The target was the putative cef modifier of suppressor tRNAs from Tevenvirinae.

Target sequence: MNRYEITLEEFEDTLFDPNLIVVQKEVPEKECHTTCVYVIENDVTIYSVDRVITSDGVTFWKEIFDV

Starting antibody Fv, numbered sequentially along each chain: VH: EVQLVESGGGLVQPGGSLRLSCAASGFTFSNYAMNWVRQAPGKGLEWVGEIQNKANGYTTHYAESVKGRFTISRDDSKNSLYLQMNSLKTEDTAVYYCARFNILNLGRGHTFRLFDPWGQGTTVTVSS VL: DIVMTQTPLSLSVTPGQPASISCKSSQSLVDSNGDNLLNWVLQKPGQSPQRLILEVTLSHSGVPDRFSGSGSGTDFTLKISRVEAEDVGVYYCMQLYDGVTFGQGTKLEIK

Computed backbone of the complex, before any changes:
């Protein structure tokens, strides 16, 4: 798996892109809340962009899935 | 284009039998569980039953209201789903829809399950 | 059987105003992976049912961004921020946790 940090702009460009099929899932945990935006092709995720909120701040990530 | 088309509806007397078909196209039919859903005139949606895909052994499950009277089958070589309805009652009068059970694989151990697509429906009227 | 209870059963809304539909299940719809096994289905007048994906608007599905879904476990809500004439129809929640059960439906009309 290839996972790396991205900008807020890249996260929002993915979430709001009208040409993409996305599923958004909220993952609350005790010290961390993650918003996962799964980009779907042929019924499977090809990559995700994630917003991670902790007490230390907000970071954004992209993960490439093996298809 | 992923598409489902029902046929075989009509007028039948109580106690009679009728066989509905659902023709599938645009996807690998054998990979998907299939469902029948009905809607009586002026009423809501009612699940009728399912048939599992090839990998899950084609097992069937039925709503209690139709168990023992209705049989769901499929022929993957013809991309077709069937509903055999026996011992029909007036309360079986409805529009019958087929629907594909789809599972989106989100990864990280998560899925999203839905019926997509739905067919246009075929009308069954059970009346003397 | 899992019972799905929708409220209200009928809703008459002035165009441009918000609408909210509640769906409650008789037991939790969360599976072992934390996924809620609940969908919303819309049936427009004279049409077959169609799915709504309401955690995220599907860009090619035609679902407007004024529709949103929320909730978890046993309590779920569908919201329309500004109702338009094209939104009329009957909205059903459905569970896929154990068998399949639909709510009674909520008929949305324009006032």
């Amino acid at each position: 798996m290839n996972r790396y940090e991205i900008t807020l702009e890249e996260f929002e460009d993915t979430l709001f892109d009208p040409n993409l099929i996305v599923v958004q899932k909220e993952v609350p945990e005790k010290e961390c809340h993650t918003t996962c935006v799964y980009v779907i092709e042929n019924d499977v995720t090809i990559y995700s962009v994630d917003r991670v909120i902790t007490s230390d701040g907000v970071t954004f990530w992209k993960e490439i899935f093996d298809v | 284009e992923v598409q489902l088309v029902e046929s075989g509806g009509g007028l039948v007397q109580p106690g009679g039998s009728l066989r509905l078909s659902c023709a599938a196209s645009g996807f690998t039919f054998s990979n998907y569980a299939m469902n029948w859903v009905r809607q009586a005139p002026g009423k809501g949606l009612e699940w009728v039953g399912e048939i599992q895909n090839k990998a899950n052994g084609y097992t069937t499950h039925y709503a209690e209201s139709v168990k023992g009277r209705f049989t769901i089958s499929r022929d993957d070589s013809k991309n077709s789903l069937y509903l055999q309805m026996n011992s029909l009652k007036t309360e079986d009068t409805a529009v019958y829809y087929c629907a594909r059970f789809n599972i989106l694989n989100l990864g990280r151990g998560h899925t999203f399950r839905l019926f997509d697509p739905w067919g246009q429906g075929t009308t069954v009227t059970v009346s003397s | 059987d899992i019972v799905m209870t929708q409220t209200p059963l009928s809703l008459s809304v002035t165009p441009g105003q918000p609408a909210s539909i509640s769906c409650k299940s008789s037991q939790s719809l969360v599976d072992s992976n934390g996924d809620n096994l609940l969908n919303w289905v819309l049936q427009k007048p004279g049409q077959s049912p169609q799915r709504l994906i309401l955690e995220v608007t599907l860009s090619h599905s035609g679902v407007p961004d004024r529709f949103s879904g929320s909730g978890s476990g046993t309590d779920f809500t569908l919201k329309i921020s500004r109702v338009e004439a094209e939104d009329v129809g009957v909205y059903y929640c459905m569970q896929l946790y154990d068998g399949v059960t639909f709510g009674q439906g909520t008929k949305l009309e324009i006032k």

All structures and binding outcomes described here were predicted by computation, and none was measured.

## Mutant 1

Heavy-chain L106→H with light-chain S59→V was predicted to impair binding severely. In CDR-H3, L106 had rested against target V23 and Y38, with a backbone hydrogen bond to T45. In CDR-L2, S59 had touched target P18 and bonded to the L20 backbone. The mutant could not be placed reliably on the target, and the effects of the two swaps could not be separated.

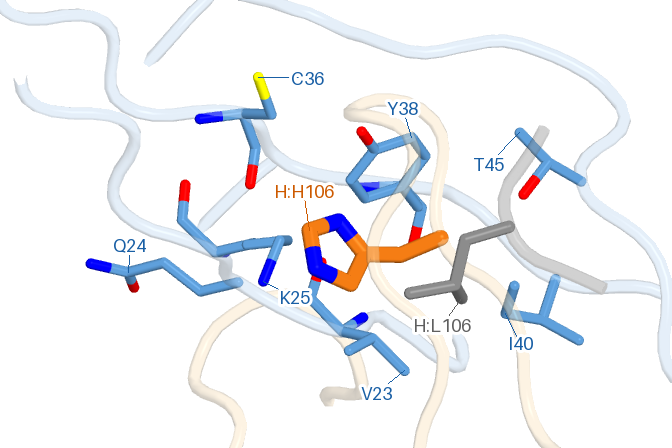
Heavy-chain L106→H overlaid on the reference pose, with the old side chain gray, the new one orange and target residues, including V23, Y38 and T45, blue. Throughout, dashed lines are the polar contacts of just the one model drawn; the discussion ignores those that don't recur across predictions.

## Mutant 2

With heavy-chain L106→Y alone, predicted affinity fell steeply from that of the starting design, still the reference. No dependable complex emerged. Leucine's spot against target V23 and Y38 may have been too tight for a large ring with a polar tip.

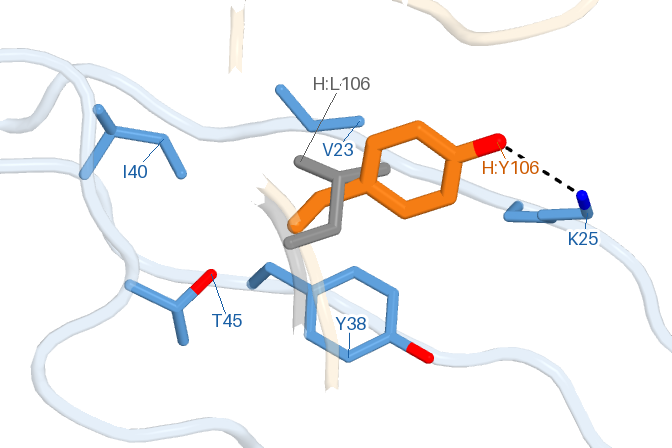
Heavy-chain L106→Y beside target V23, Y38 and T45.

## Mutant 3

Heavy-chain L106→I was predicted to diminish binding, and the pose was uncertain. Isoleucine matches leucine in size and greasiness but branches closer to the backbone, which suggested that shape mattered against target V23 and Y38.

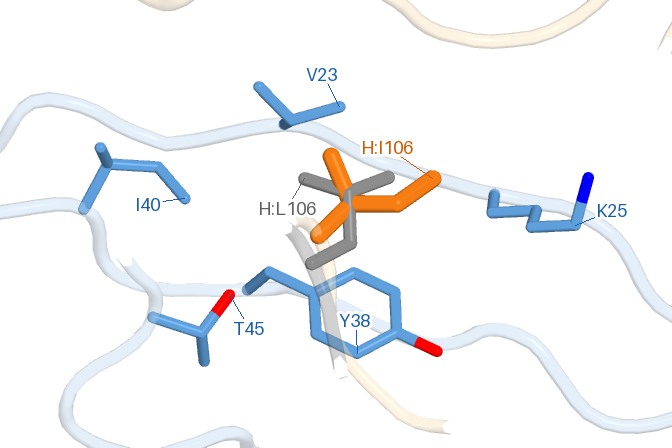
Heavy-chain L106→I near target V23, Y38 and I40.

## Mutant 4

Heavy-chain R108→S, in CDR-H3, sharply decreased predicted affinity. Despite the nearby positive charge of target R3, the arginine had formed salt bridges with target D50 and E63, hydrogen-bonded to S48 and lain against Y38 and F65. Serine gave no trustworthy pose, presumably lacking the reach and charge to do the same.

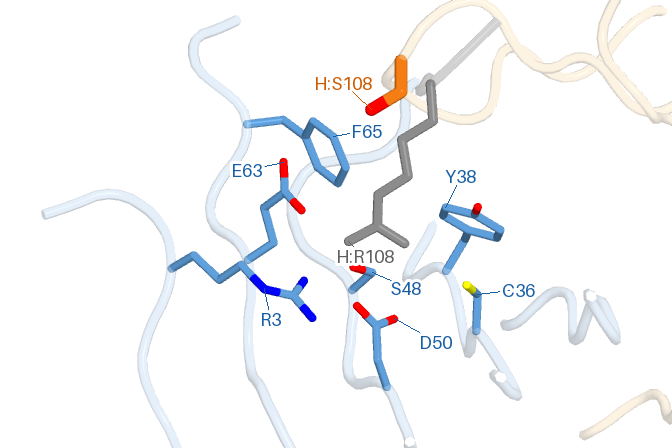
Heavy-chain R108→S with target Y38, S48, D50, E63 and F65.

## Mutant 5

Together, heavy-chain G107→D and R108→E were predicted to impair binding greatly. G107 had only grazed target T45 and F65. The new contacts could not be established, but two acids in this loop would probably repel target D50 and E63, the arginine's former partners. Any separate cost of losing the glycine remained unknown.

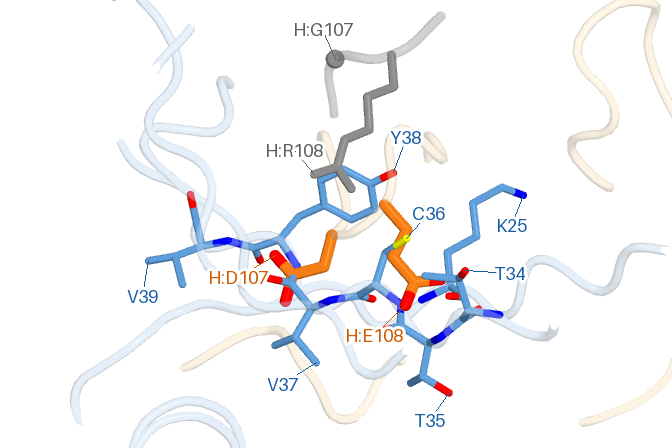
Heavy-chain G107→D and R108→E overlaid on the reference pose, near target K25, C36 and Y38.

## Mutant 6

After heavy-chain R108→G, predicted affinity fell far below the reference, with no reliable placement. Glycine offers nothing to target D50, E63 or the neighbouring aromatics. Since serine and the glutamate-bearing mutant had also fared badly, the missing arginine was a likelier cause than a floppier loop.

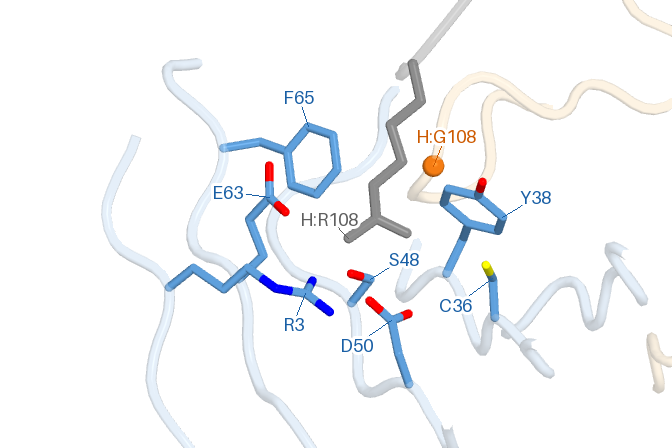
Heavy-chain R108→G superimposed on the reference pose, with target Y38, D50, E63 and F65.

## Mutant 7

Heavy-chain F112→L was predicted to improve binding, and this mutant became the reference. The CDR-H3 phenylalanine had made no consistent target contact, whereas leucine settled against target V23, perhaps fitting that small hydrophobic side chain more easily.

The pose also moved. Heavy-chain L106 reached target K25 and heavy-chain H110 engaged target Y38, while heavy-chain Y32 and N105 lost their hydrogen bonds to target D43, and N105 left target V44.

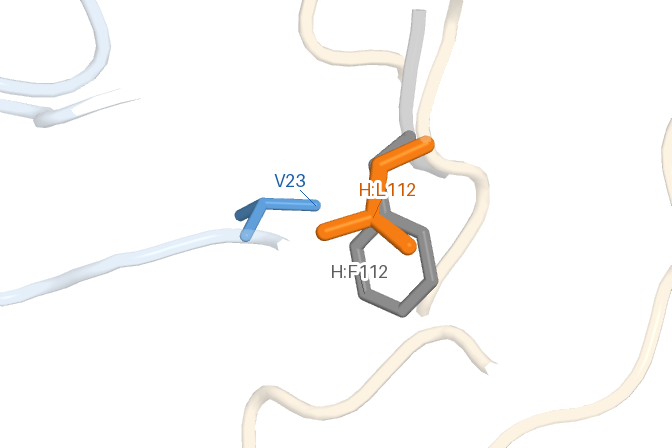
Heavy-chain F112→L next to target V23.

## Mutant 8

With light-chain H60→F, predicted affinity rose, and the swap was carried forward. In the reference, this CDR-L2 histidine no longer held a steady contact. Phenylalanine lay against target I21, plausibly because a nonpolar ring suits an aliphatic partner better. The pose shifted again, restoring the contacts with target D43 and V44 and undoing those that heavy-chain L106 and H110 had just gained.

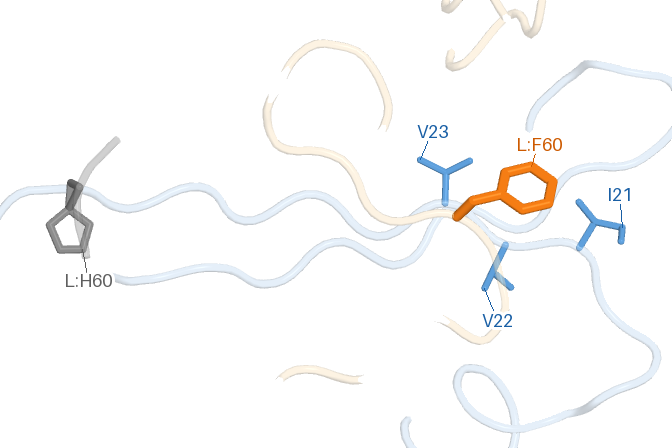
Light-chain H60→F by target I21, V22 and V23, with the previous binder overlaid on the new pose.

## Mutant 9

Heavy-chain L106→Q was predicted to diminish binding drastically, leaving no credible pose. Leucine had still been seated on target V23 and Y38, and a polar amide was probably a poor substitute on that hydrophobic surface.

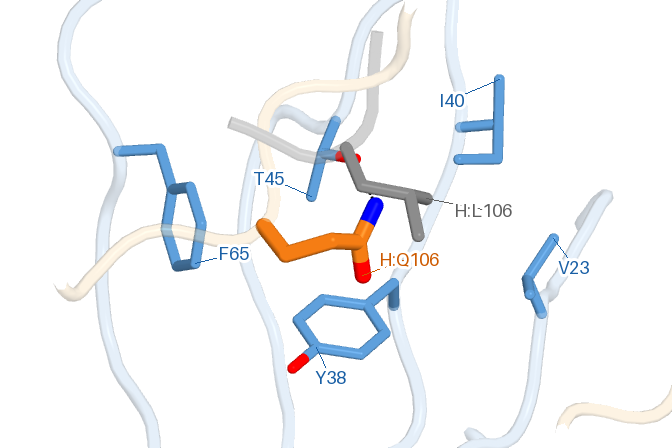
Heavy-chain L106→Q among target V23, Y38, I40 and T45.

## Mutant 10

Pairing heavy-chain N105→R with light-chain S59→R increased predicted affinity, and both swaps entered the reference. In CDR-H3, R105 kept the asparagine's main-chain pairing with target D43 and T45 and its contact with V44, adding a backbone hydrogen bond to T45.

Light-chain S59 had by now paired with the backbone of target Q24. Arginine preserved that bond and stretched along target E26 to form a salt bridge. The charge pair was an attractive explanation, but neither swap was tested alone.

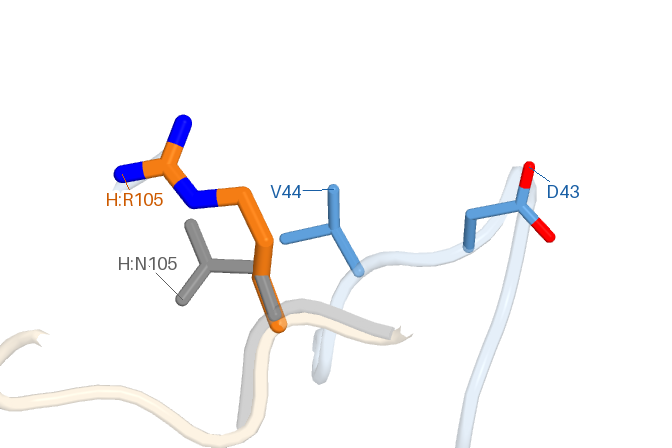
Heavy-chain N105→R alongside target D43 and V44.

## Mutant 11

Light-chain L58→S was predicted to impair binding and was not kept. This CDR-L2 leucine had leaned on target V23 and K25, while serine only brushed that strand, probably giving up useful nonpolar contact. Heavy-chain R105 also lost its main-chain pairing with target D43 and T45, although heavy-chain R108 picked up bonds to target S48 and D50.

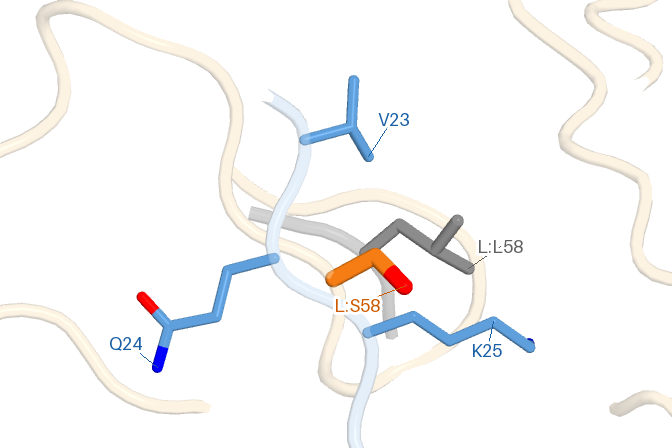
Light-chain L58→S opposite target V23, Q24 and K25.

## Mutant 12

Heavy-chain N102→R left predicted affinity about the same, so the reference stood. At this CDR-H3 position, a hydrogen bond to target D43 became a salt bridge. The added attraction may have been offset by the cost of ordering and desolvating a long charged side chain.

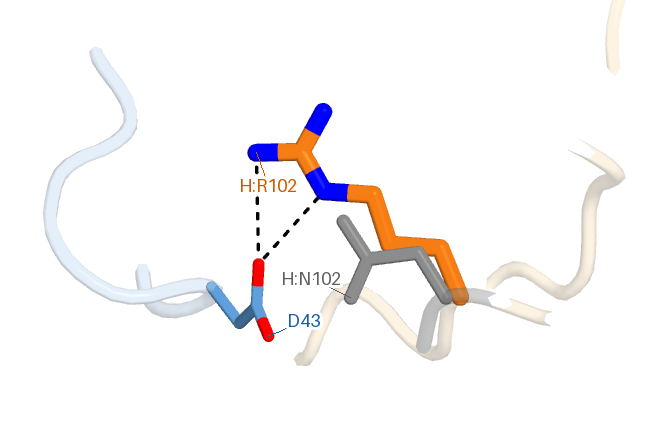
Heavy-chain N102→R with target D43.

## Mutant 13

Heavy-chain H110→D was predicted to boost binding and gave the next reference. The CDR-H3 histidine had been making only glancing contact with target K25. Aspartate sat against the lysine and formed a salt bridge, the likely source of the gain. Nearby, heavy-chain L106 and R108 regained contact with target V23 and Y38, respectively, while heavy-chain R105 lost target V44 and its added bond to T45.

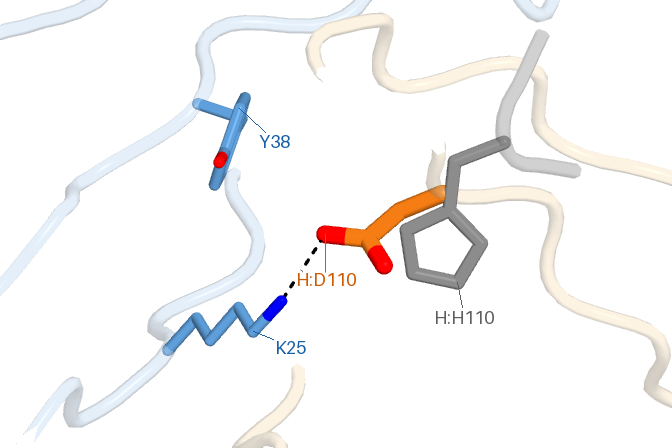
Heavy-chain H110→D near target K25 and Y38.

## Mutant 14

With heavy-chain Y32→R, in CDR-H1, predicted affinity held roughly level, and tyrosine was retained. Its hydrogen bond to target D43 gave way to a salt bridge. As at heavy-chain position 102, offering this loop aspartate a positive partner brought no evident benefit.

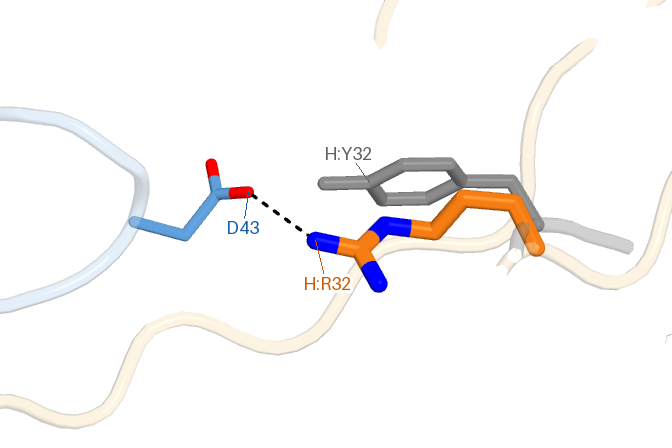
Heavy-chain Y32→R beside target D43.

## Mutant 15

Heavy-chain N102→Y decreased predicted affinity. Tyrosine kept the hydrogen bond to target D43 and also pressed against that residue, so the local contacts did not explain the result. The cost may have lain elsewhere, as heavy-chain D110 and light-chain R59 no longer packed against target K25 and E26, respectively.

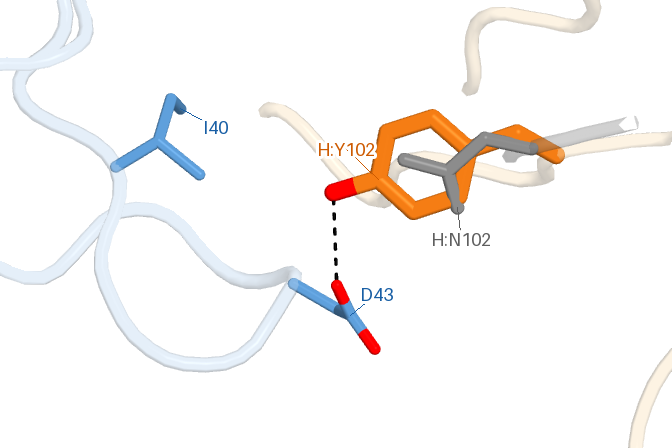
Heavy-chain N102→Y with target I40 and D43.

## Mutant 16

Heavy-chain N102→H was predicted to diminish binding. Histidine likewise hydrogen-bonded to target D43 and rested on it, with no lost contact to account for the decline. Because the long but flexible arginine had been tolerated, a rigid ring seemed a likelier problem than size alone.

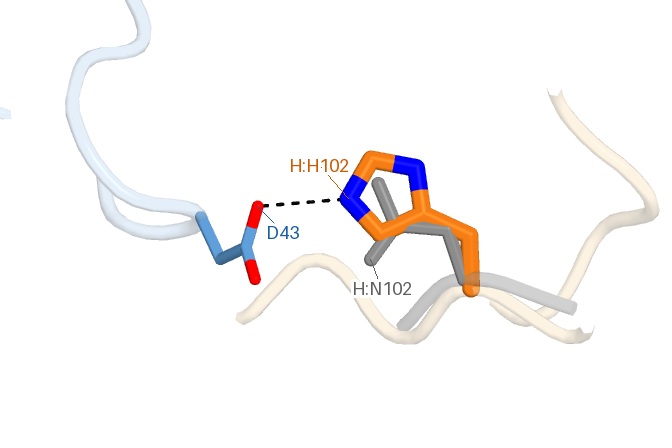
Heavy-chain N102→H next to target D43.

## Mutant 17

On swapping heavy-chain L104→H, predicted affinity fell. The CDR-H3 leucine had lain against target D43, whereas histidine met target I40, and light-chain R59 lost its packing against target E26. A polar ring beside isoleucine may have been a poor exchange for the leucine's fit.

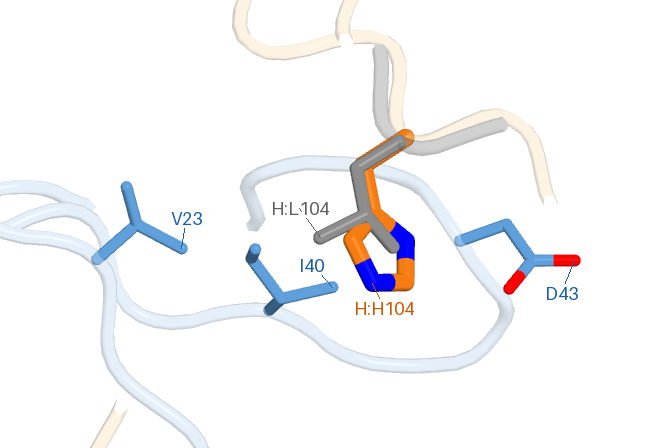
Heavy-chain L104→H near target V23, I40 and D43.

## Mutant 18

Heavy-chain Y32→F made little difference to predicted affinity, and the reference was unchanged. Without the hydroxyl, the ring lost its hydrogen bond and merely skimmed target D43, while the like charge of heavy-chain D116 came close to that aspartate. The hydrogen bond apparently contributed little.

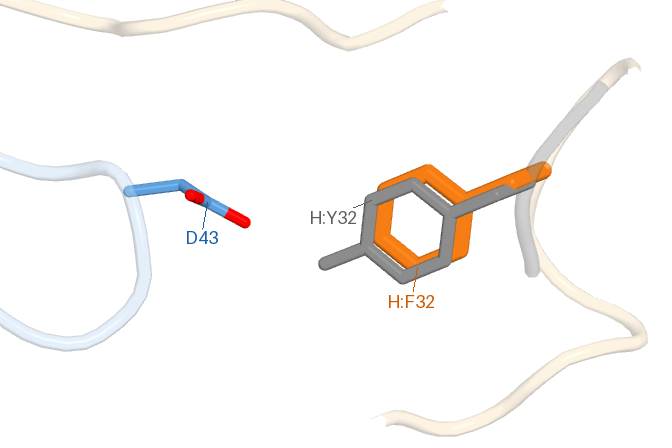
Heavy-chain Y32→F facing target D43.

## The resulting design

Mutant 13 ranked highest overall, carrying heavy-chain N105→R, H110→D and F112→L with light-chain S59→R and H60→F. Its predicted affinity was far above that of the start, and its interface was modelled with confidence.

Final sequence: VH: EVQLVESGGGLVQPGGSLRLSCAASGFTFSNYAMNWVRQAPGKGLEWVGEIQNKANGYTTHYAESVKGRFTISRDDSKNSLYLQMNSLKTEDTAVYYCARFNILRLGRGDTLRLFDPWGQGTTVTVSS VL: DIVMTQTPLSLSVTPGQPASISCKSSQSLVDSNGDNLLNWVLQKPGQSPQRLILEVTLRFSGVPDRFSGSGSGTDFTLKISRVEAEDVGVYYCMQLYDGVTFGQGTKLEIK

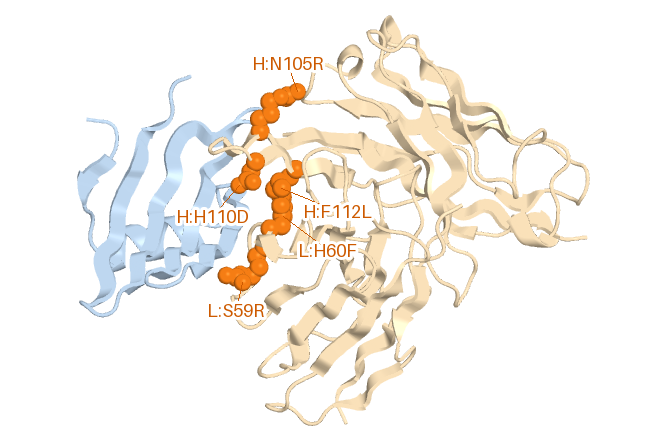
The whole final complex, with the target pale blue, the binder pale orange and the side chains that differ from the start as orange spheres.

## What the target wants

The predictions favored an interface anchored by two heavy-chain residues: leucine at 106, against target V23 and Y38, and arginine at 108, reaching past target Y38 and F65 to D50 and E63. Around them, the preferred heavy chain had leucine at 112 on target V23, aspartate at 110 opposite target K25 and leucine at 104 against target D43. Heavy-chain position 105 engaged the target mainly through its backbone.

On the light chain, the predictions favored hydrophobic side chains along the target strand, with leucine at 58 on target V23 and K25 and phenylalanine at 60 on target I21. Light-chain R59 complemented target E26, although its predicted benefit was seen only together with heavy-chain R105.

The predictions argued against replacing either anchor, even leucine with isoleucine, and against shrinking light-chain L58 to serine or placing a polar ring at heavy-chain 102 or 104. Salt bridges to target D43 from heavy-chain 32 or 102 were tolerated but brought no predicted gain.